The target is a bacterial ferrous iron transporter FeoA-like domain-containing protein.

Target sequence: MCLLHMKVGEMACIDALNVNSELKKRLNALGFIRDTNICIKNFGLFKSTVQVMINHSFIALRKSEASLIEVHKI

Starting binder sequence: MPTYEEFKEKYPELVEALEKEAKKKGLDIAIRFEEDENGKKYAVVDEVDKEGNKYILISTKEEFMKDVKEIAREHGLTVNGLEAFLFN

In silico complex, binder last:
């Protein structure tokens, strides 16, 4: 399932990033790496964004980015 | 590129709308405008929730302008010259 379809507060684990190499490098640098735990915390200021916590970091993602991150519930 | 205070001064109604939308979601915001070493321009939005957690959104100029214009439209605001003021 994709990260965007998680409920607020659910913990998930990253399975894959289905993104181009440039975006993958940027997301990897922010800690979006396979087998990393992630959680949607809330919705961002803009309708196009969500707030996530990953490895104790707080990052706002675009929904278009979140939809390309494969996860499973834990 | 302007500071957030300069942005507020030039576009007070727009910034009020942005902060009002943020408050509906329990967020305090601040917005910075930055340029990387290659001249590519970004808006960096700090979103602070009621628990004090700071979420950082890094937006390209194009993404930021699209999102801000949507909020402006929803609030009945026009934003003539905004892109040039923020990023020029």
């Amino acid at each position: 399932m994709c990260l965007l379809h998680m409920k607020v507060g659910e913990m998930a684990c990253i399975d894959a990033l289905n993104v181009n190499s440039e975006l993958k490098k940027r997301l990897n640098a922010l800690g979006f790496i396979r087998d990393t735990n992630i959680c949607i915390k809330n919705f961002g200021l803009f309708k196009s964004t969500v707030q996530v916590m990953i490895n104790h970091s707080f990052i706002a993602l675009r929904k278009s980015e979140a939809s390309l991150i494969e996860v499973h519930k834990i | 590129m302007p500071t957030y205070e300069e942005f507020k001064e030039k576009y007070p109604e727009l910034v009020e709308a942005l902060e009002k939308e943020a408050k509906k979601k329990g967020l305090d915001i601040a917005i910075r405008f930055e340029e990387d070493e290659n001249g590519k321009k970004y808006a960096v939005v700090d979103e602070v929730d009621k628990e004090g957690n700071k979420y950082i959104l890094i937006s390209t100029k194009e993404e930021f302008m699209k999102d801000v214009k949507e909020i402006a439209r929803e609030h009945g605001l026009t934003v003539n010259g905004l892109e040039a003021f923020l990023f020029n």

All structures and binding effects described here are predicted by computation, not measured in a laboratory.

The first variant changes the binder's Asp67 to Leu and Val68 to Ile. Both original helix residues pack against target Phe46, and Asp67 also forms a hydrogen bond with target Ser48 and a salt bridge with target Arg62. Predicted affinity is essentially unchanged, so the starting design remains the reference, the best design so far. Leu67 keeps only the Phe46 contact, Ile68 grazes that ring, and binder Phe64 loses it. New contacts elsewhere, including binder Leu27 with target Leu45, may offset the losses.

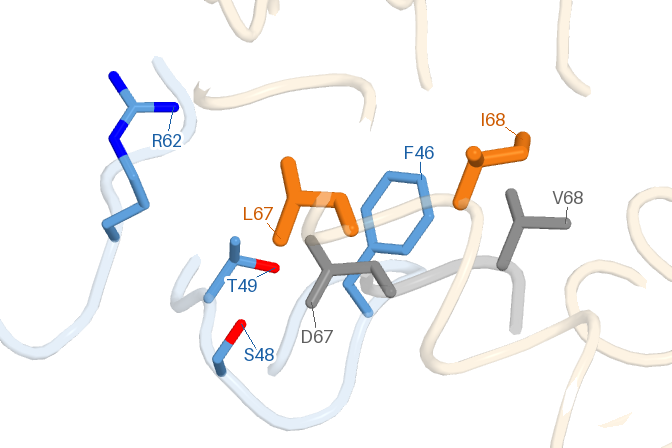
Asp67 to Leu and Val68 to Ile near target Phe46, Ser48 and Arg62, with old side chains gray, new ones orange and target residues blue. Only one of the repeated predictions is pictured each time, with dashes for its possible hydrogen bonds; only those that persist from model to model count as bonds in the text.

Next come Leu27 to Met, in a loop resting on target Gly44, and Tyr42 to Trp, at a strand position without steady target contact. Predicted affinity increases, and this variant becomes the reference. Met27 reaches both Gly44 and Leu45 of the target, plausibly because its flexible chain follows the loop's surface, while Trp42 packs on target Arg26. Either mutation could be responsible.

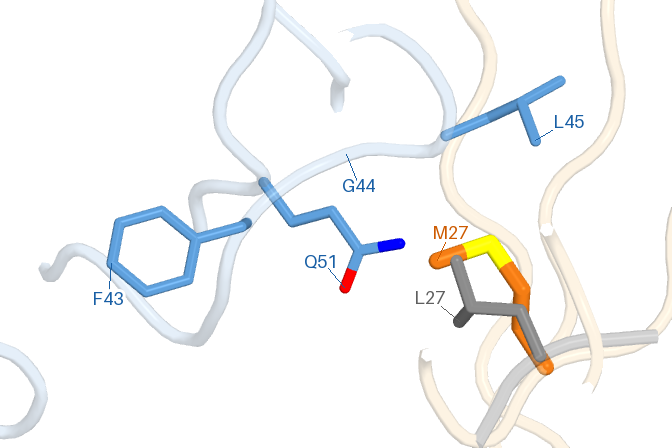
Leu27 to Met beside target Gly44 and Leu45.

Tyr55 to Phe alters a strand residue lying against target Lys41, Gln51, Val52, Phe58 and Ile59, and Glu63 to Gln neutralizes a helix residue salt-bridged to target Arg62. They come with Glu34 to Lys and Gly81 to Glu, both without steady target contact. Predicted affinity increases, and all four mutations are carried forward. Phe55 retains the tyrosine's contacts, suggesting that the hydroxyl is dispensable, and Gln63 still packs on Arg62 without the salt bridge. The contacts do not explain the gain.

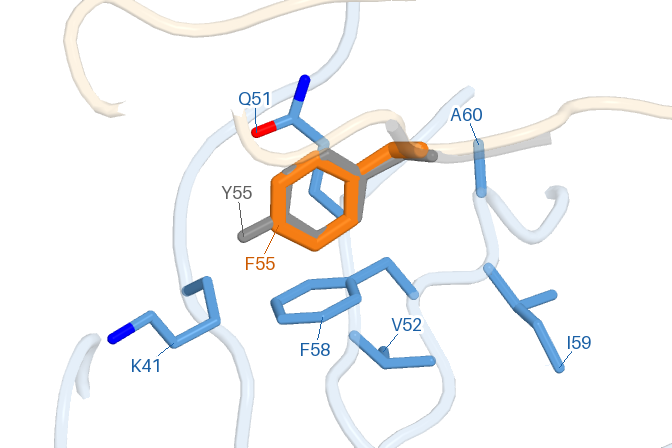
Tyr55 to Phe among target Lys41, Gln51, Val52, Phe58 and Ile59.

Another variant combines Leu57 to Gly, Val45 to Ile, Glu16 to Lys and Asn38 to Asp. The strand residue Leu57 packs on target Phe46, Thr49 and Ala60, Val45 skims target Leu45 and Phe46, and the other two lack steady contact. Predicted affinity decreases sharply, and no reliable complex emerges. Glycine removes a hydrophobic side chain and favors strands poorly, making it a plausible cause among the four.

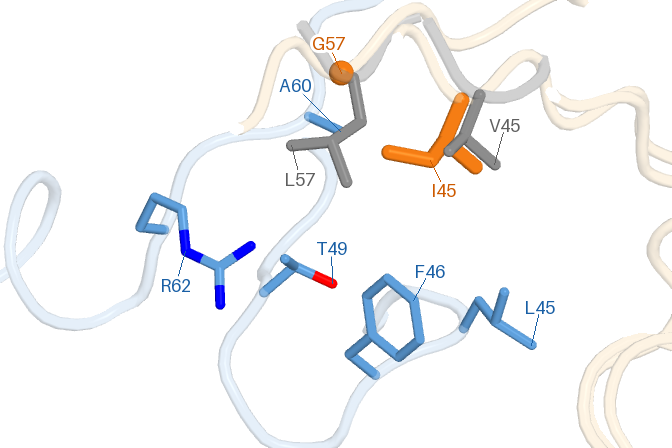
Leu57 to Gly and Val45 to Ile near target Leu45, Phe46, Thr49 and Ala60.

Asp67 to Trp and Gln63 to Leu replace two helix residues contacting target Arg62, with Asp67 also touching target Phe46. Ile58 to Met changes a strand residue with no steady contact. There is a large decrease in predicted affinity, and the binding mode is uncertain. Leucine was tolerated at position 67, so tryptophan's bulk is a likelier problem than the lost charge, though the other mutations may contribute.

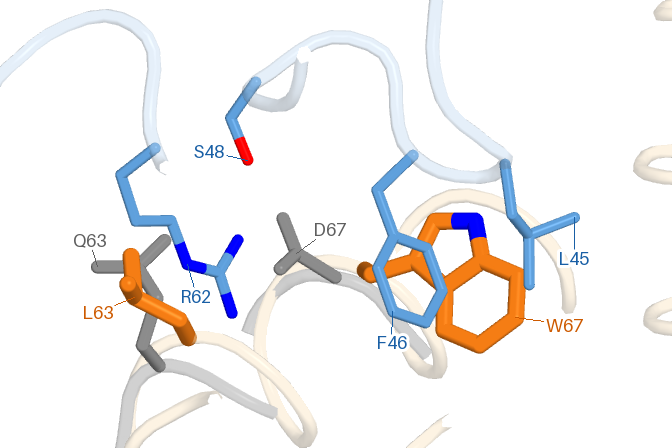
Asp67 to Trp and Gln63 to Leu, overlaid on the reference pose near target Phe46 and Arg62.

Lys25 to Ile, Glu47 to Arg, Phe55 to His and Gln63 to Arg are tested together. Lys25, on a helix, hydrogen-bonds to the backbone of target Gly44 and Leu45. Glu47, on a strand, packs on both and hydrogen-bonds to the Leu45 backbone and target Gln51. Phe55 covers the patch around target Phe58, and Gln63 meets target Arg62. Predicted affinity decreases steeply, leaving no dependable pose. Isoleucine cannot supply lysine's hydrogen bonds, and the new arginines may be repelled by this basic target surface.

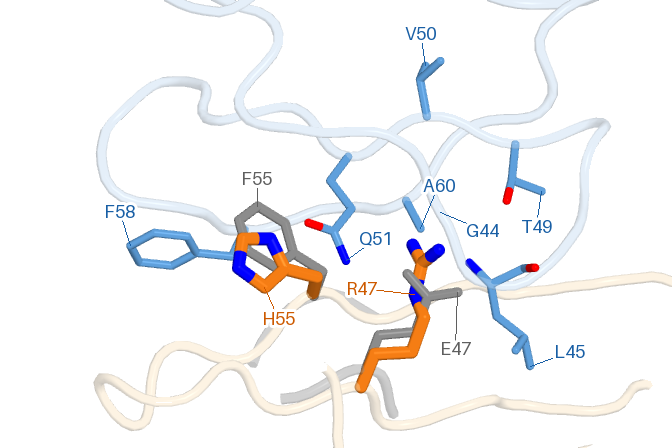
Phe55 to His and Glu47 to Arg, overlaid on the reference pose near target Leu45, Gln51 and Phe58.

The next mutations are Glu47 to Gly, Leu57 to Ile, Gln63 to Tyr and Asp67 to Trp. The original residues contact, respectively, the target's Gly44, Leu45 and Gln51; its Phe46, Thr49 and Ala60; its Arg62; and its Phe46 and Arg62. Predicted affinity decreases greatly, and the binder cannot be placed with confidence. Losing Glu47's hydrogen bonds while crowding the helix with rings could explain this, so the effect of Ile57 alone is unknown.

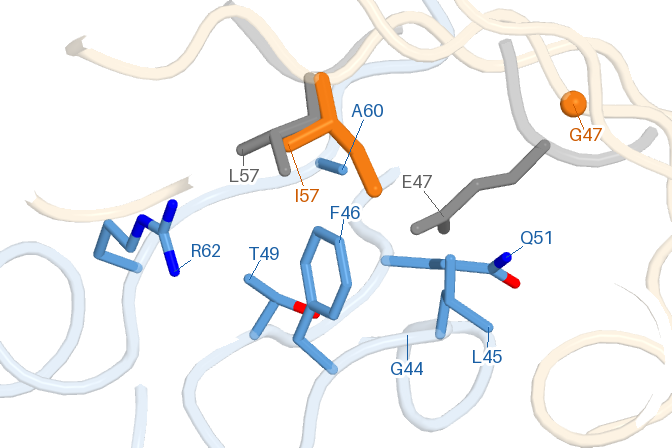
Leu57 to Ile and Glu47 to Gly, overlaid on the reference pose near target Leu45, Phe46 and Gln51.

Lys25 to Arg changes the residue that bonds to the target's loop backbone, and Glu70 to Asp shortens one salt-bridged to target Lys47. Alongside them, Glu21 to Pro and Lys54 to Ile replace residues that brush target Leu45 and Phe58, respectively. A large decrease in predicted affinity follows, with no credible pose. Proline lacks the backbone hydrogen a helix needs and may distort the one carrying position 25.

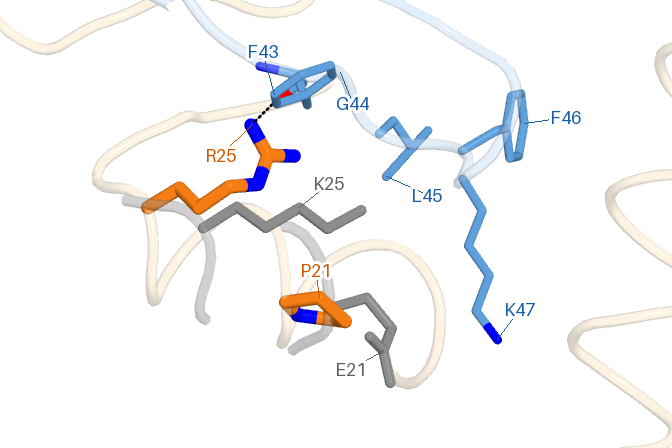
Lys25 to Arg and Glu21 to Pro beside target Gly44, Leu45 and Phe46.

Met27 to Phe and Glu47 to Gln alter two residues packed on target Gly44 and Leu45, while Gln63 to His alters one against target Arg62. Predicted affinity decreases substantially. Gln47 keeps the hydrogen bonds but loses the packing, Phe27 trades Leu45 for target Gln51, and His63 stays on Arg62. Binder Phe55 also loses target Val52 and Ile59. Hydrogen bonds alone appear insufficient when the surrounding fit loosens.

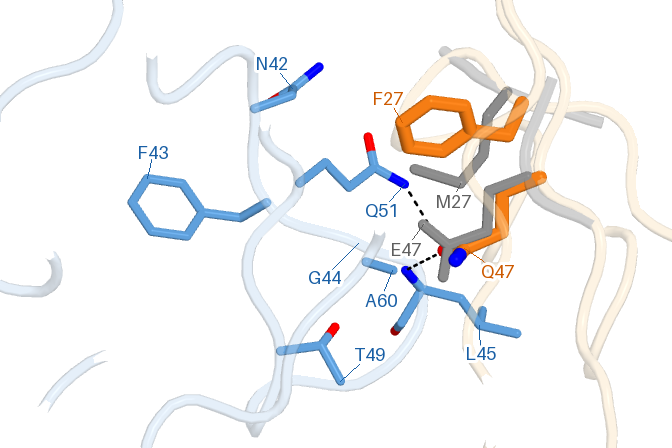
Glu47 to Gln and Met27 to Phe near target Gly44, Leu45 and Gln51.

Glu47 to Ile is combined with Glu21 to Asp, Val45 to Ala and Glu74 to Gln. Besides Glu47's bonds to target Leu45 and Gln51, this involves light contacts of Glu21 and Val45 with the target loop and a salt bridge from helix residue Glu74 to target Lys47. Predicted affinity decreases markedly, and the pose is unresolved. Ile47 has no side-chain hydrogen-bonding group and Gln74 no charge, so several polar anchors probably disappear together.

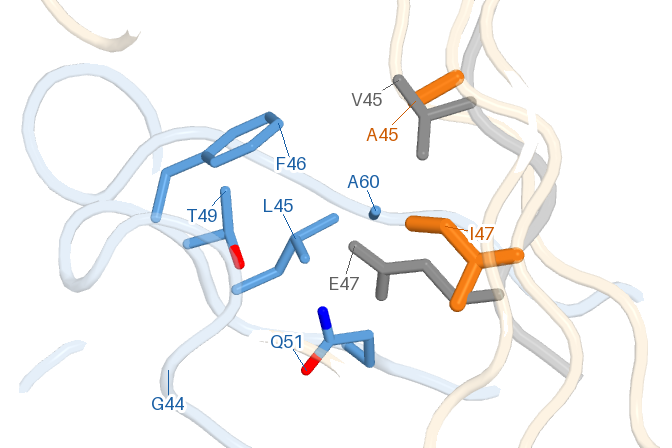
Glu47 to Ile and Val45 to Ala near target Leu45, Phe46 and Gln51.

Asn53 to Thr and Leu57 to Ser lie on one strand, where Asn53 touches target Phe58 and Leu57 meets target Phe46, Thr49 and Ala60. The result is a large decrease in predicted affinity, without a trustworthy complex. Small, polar serine seems a poor substitute for leucine on this largely hydrophobic patch, although Thr53 may share the blame.

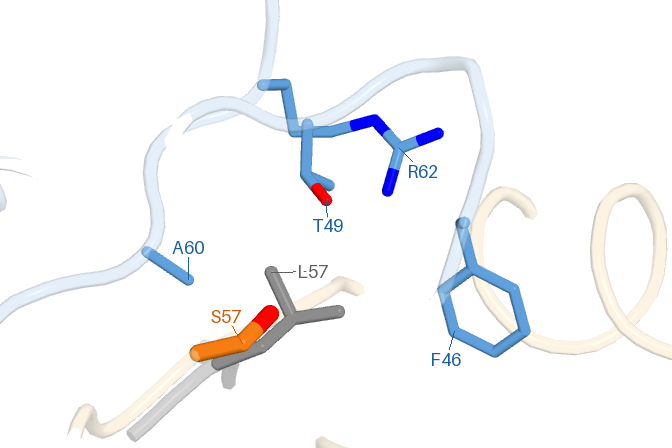
Leu57 to Ser facing target Phe46, Thr49 and Ala60.

Met1 to Pro and Glu13 to Lys, at positions lacking steady target contact, accompany Ala22 to Gly, at a helix position that grazes target Leu45. Predicted affinity increases, making this variant the reference. Gly22 still only grazes Leu45, and the other two gain no partner, so the contacts offer no explanation.

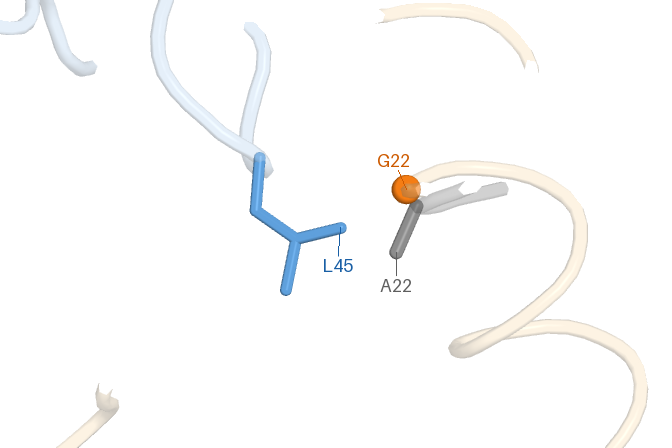
Ala22 to Gly beside target Leu45.

Met27 to Gln and Glu47 to Asp revisit the pair packed on target Gly44 and Leu45. Predicted affinity decreases sharply. Both new residues hydrogen-bond to target Gln51, and Gln27 also bonds to the target's Phe43 backbone, but the loop packing and the bond to the Leu45 backbone vanish. Binder Phe55 again loses target Val52 and Ile59, and binder Asp67 loses target Ser48. Aspartate's charge apparently cannot make up for shorter reach, at least alongside a polar residue 27.

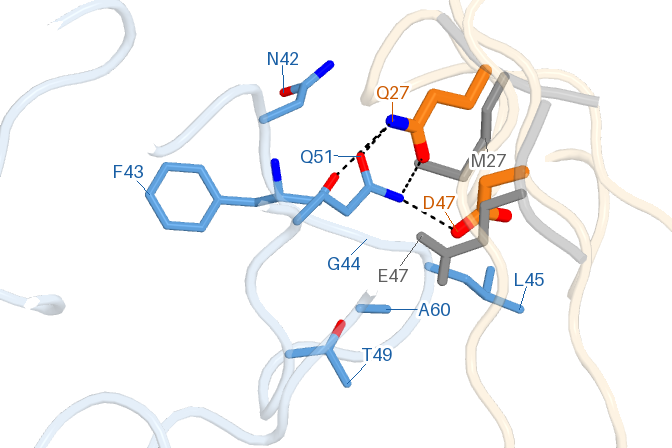
Glu47 to Asp and Met27 to Gln near target Phe43, Gly44, Leu45 and Gln51.

Leu18 to Phe, Glu47 to Lys and Asp67 to Tyr surround the target loop. Leu18 lightly touches target Leu45 and Phe46 from a helix, Glu47 bonds to target Leu45 and Gln51, and Asp67 contacts target Phe46, Ser48 and Arg62. Predicted affinity decreases heavily, and no convincing pose is found. Lysine cannot accept hydrogen bonds as glutamate does, and the added rings may crowd the loop.

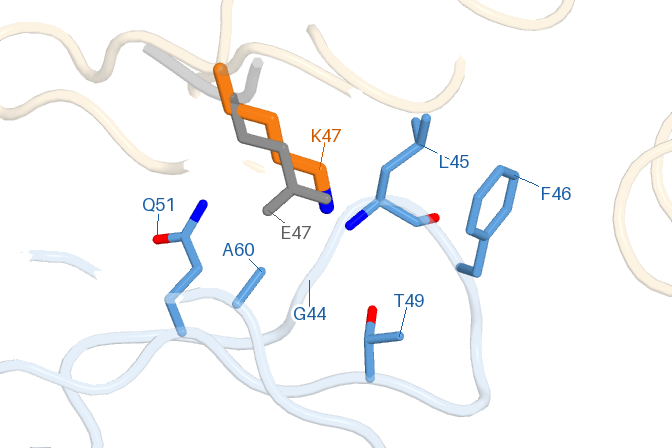
Glu47 to Lys, overlaid on the reference pose near target Gly44, Leu45 and Gln51.

Ile29 to Leu and Val45 to Tyr change two strand residues, the first packed on target Leu45 and the second barely reaching target Leu45 and Phe46. Here predicted affinity decreases greatly, and the complex is poorly defined. Isoleucine, alanine and tyrosine at position 45 have all appeared in weaker variants, hinting at a need for valine's particular shape, though none was tested alone.

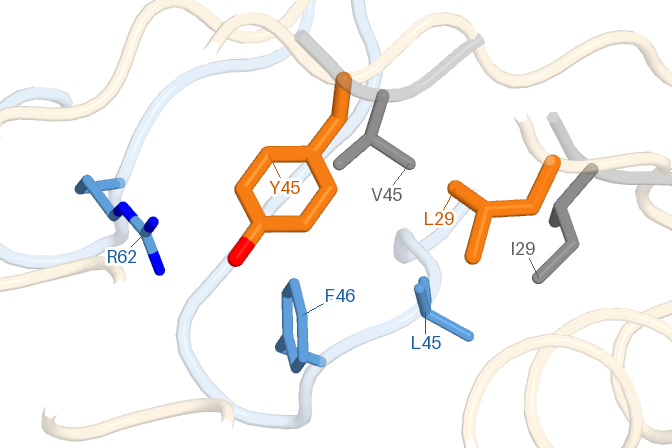
Val45 to Tyr and Ile29 to Leu near target Leu45 and Phe46.

Leu18 to Met and Gly22 to Met lengthen helix residues that skim target Leu45. They are joined by Gln63 to Glu, against target Arg62, and Val68 to Ile, against target Phe46. Predicted affinity decreases by a wide margin. Both methionines pack on Leu45, but binder Lys25 loses its backbone hydrogen bonds and binder Met27 leaves target Gly44. Glu63 touches Arg62 without a salt bridge, and Ile68 only grazes Phe46. The added bulk may displace the loop from its polar partners.

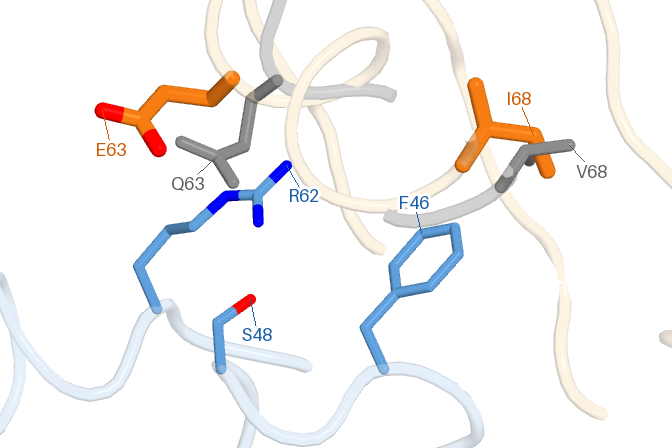
Gln63 to Glu and Val68 to Ile near target Phe46 and Arg62.

Glu47 to Arg returns with Glu21 to Gln and Phe64 to Leu. Glu47 bonds to target Leu45 and Gln51, Glu21 brushes Leu45, and the helix residue Phe64 packs on target Phe46. Predicted affinity decreases strongly, with no reliable placement. Arginine is poorly suited to accepting a backbone hydrogen bond, and leucine may cover Phe46 less fully than a ring does.

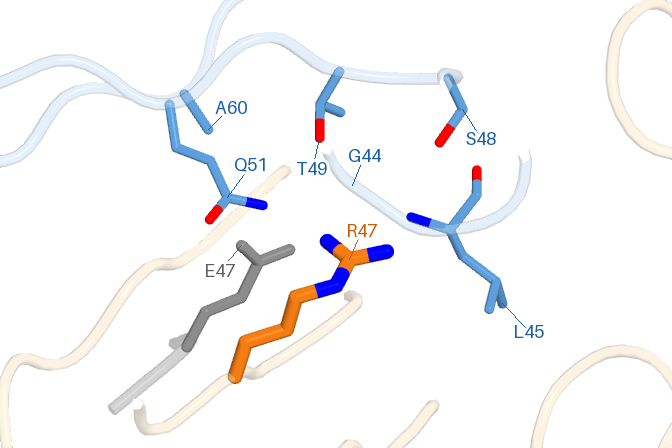
Glu47 to Arg near target Gly44, Leu45 and Gln51.

Another variant carries Val45 to Trp, Glu47 to Phe, Asp49 to Glu and Ile56 to Gln. Val45 and Glu47 adjoin the target loop, Asp49 grazes target Lys41, and Ile56 pairs backbone to backbone with target Phe58 and Ala60. The decrease in predicted affinity is large, and the pose is undetermined. Glutamine could still make those backbone bonds, so the lost carboxylate and added bulk beside the loop are likelier causes.

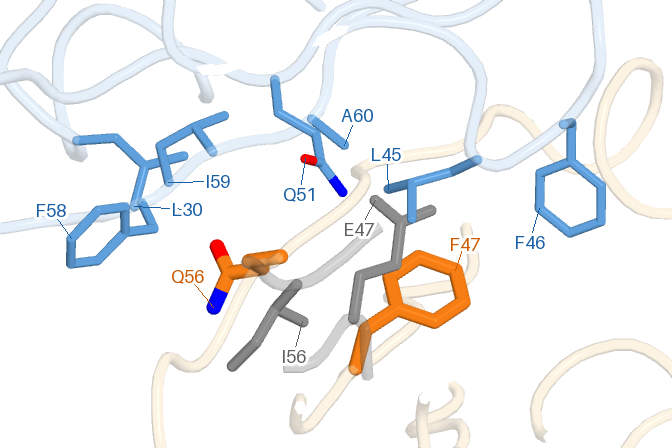
Glu47 to Phe and Ile56 to Gln near target Leu45, Gln51, Phe58 and Ala60.

Pro1 to Met restores a terminal residue with no steady contact, while Leu57 to Ala trims the side chain lying on target Phe46, Thr49 and Ala60. Predicted affinity decreases sharply. Ala57 barely reaches Ala60 and misses the others, and Met1 gains no contact. Since earlier references carried Met1, lost packing at position 57 is the probable cause.

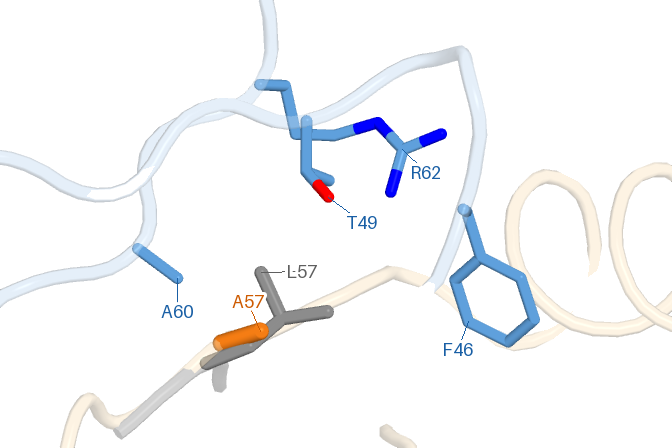
Leu57 to Ala facing target Phe46, Thr49 and Ala60.

The best design is therefore the reference that introduced Pro1, Lys13 and Gly22, and it also retains Met27, Lys34, Trp42, Phe55, Gln63 and Glu81. Its modelled interface is confident, and its predicted affinity is far higher than the starting design's.

Final binder sequence: PPTYEEFKEKYPKLVEALEKEGKKKGMDIAIRFKEDENGKKWAVVDEVDKEGNKFILISTKEQFMKDVKEIAREHGLTVNELEAFLFN

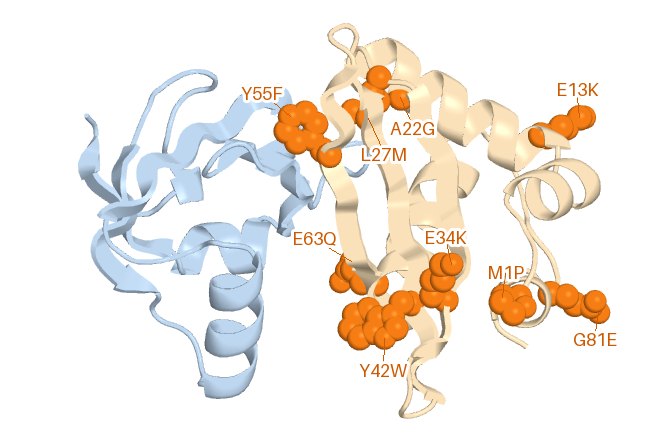
The final complex, with the target pale blue, the binder pale orange and side chains that differ from the start as orange spheres.

The predictions favor a binder that grips the target's Gly44 to Phe46 loop and pairs with a nearby strand. At the loop, binder Lys25 and Glu47 provide backbone hydrogen bonds, with Glu47 also reaching target Gln51, while Met27 and Ile29 provide nonpolar packing. Target Phe46 is surrounded by the binder's hydrophobic Leu57, Phe64, Val68 and Ile71. Binder Ile56 supplies the backbone pairing, and Phe55 lays an aromatic ring over the patch around target Phe58. At the edges, binder Glu51, Asp67, Glu70 and Glu74 complement target Lys41, Arg62 and Lys47, although positions 63 and 67 have each tolerated a neutral residue.

Glutamate's length and charge at position 47 and leucine's size and shape at position 57 appear most worth preserving, since every variant replacing either has much lower predicted affinity. The predictions also disfavor replacing Val45, placing large rings at position 67, and adding bulk that costs the loop its hydrogen bonds. Because the mutations came in groups, these preferences remain inferences.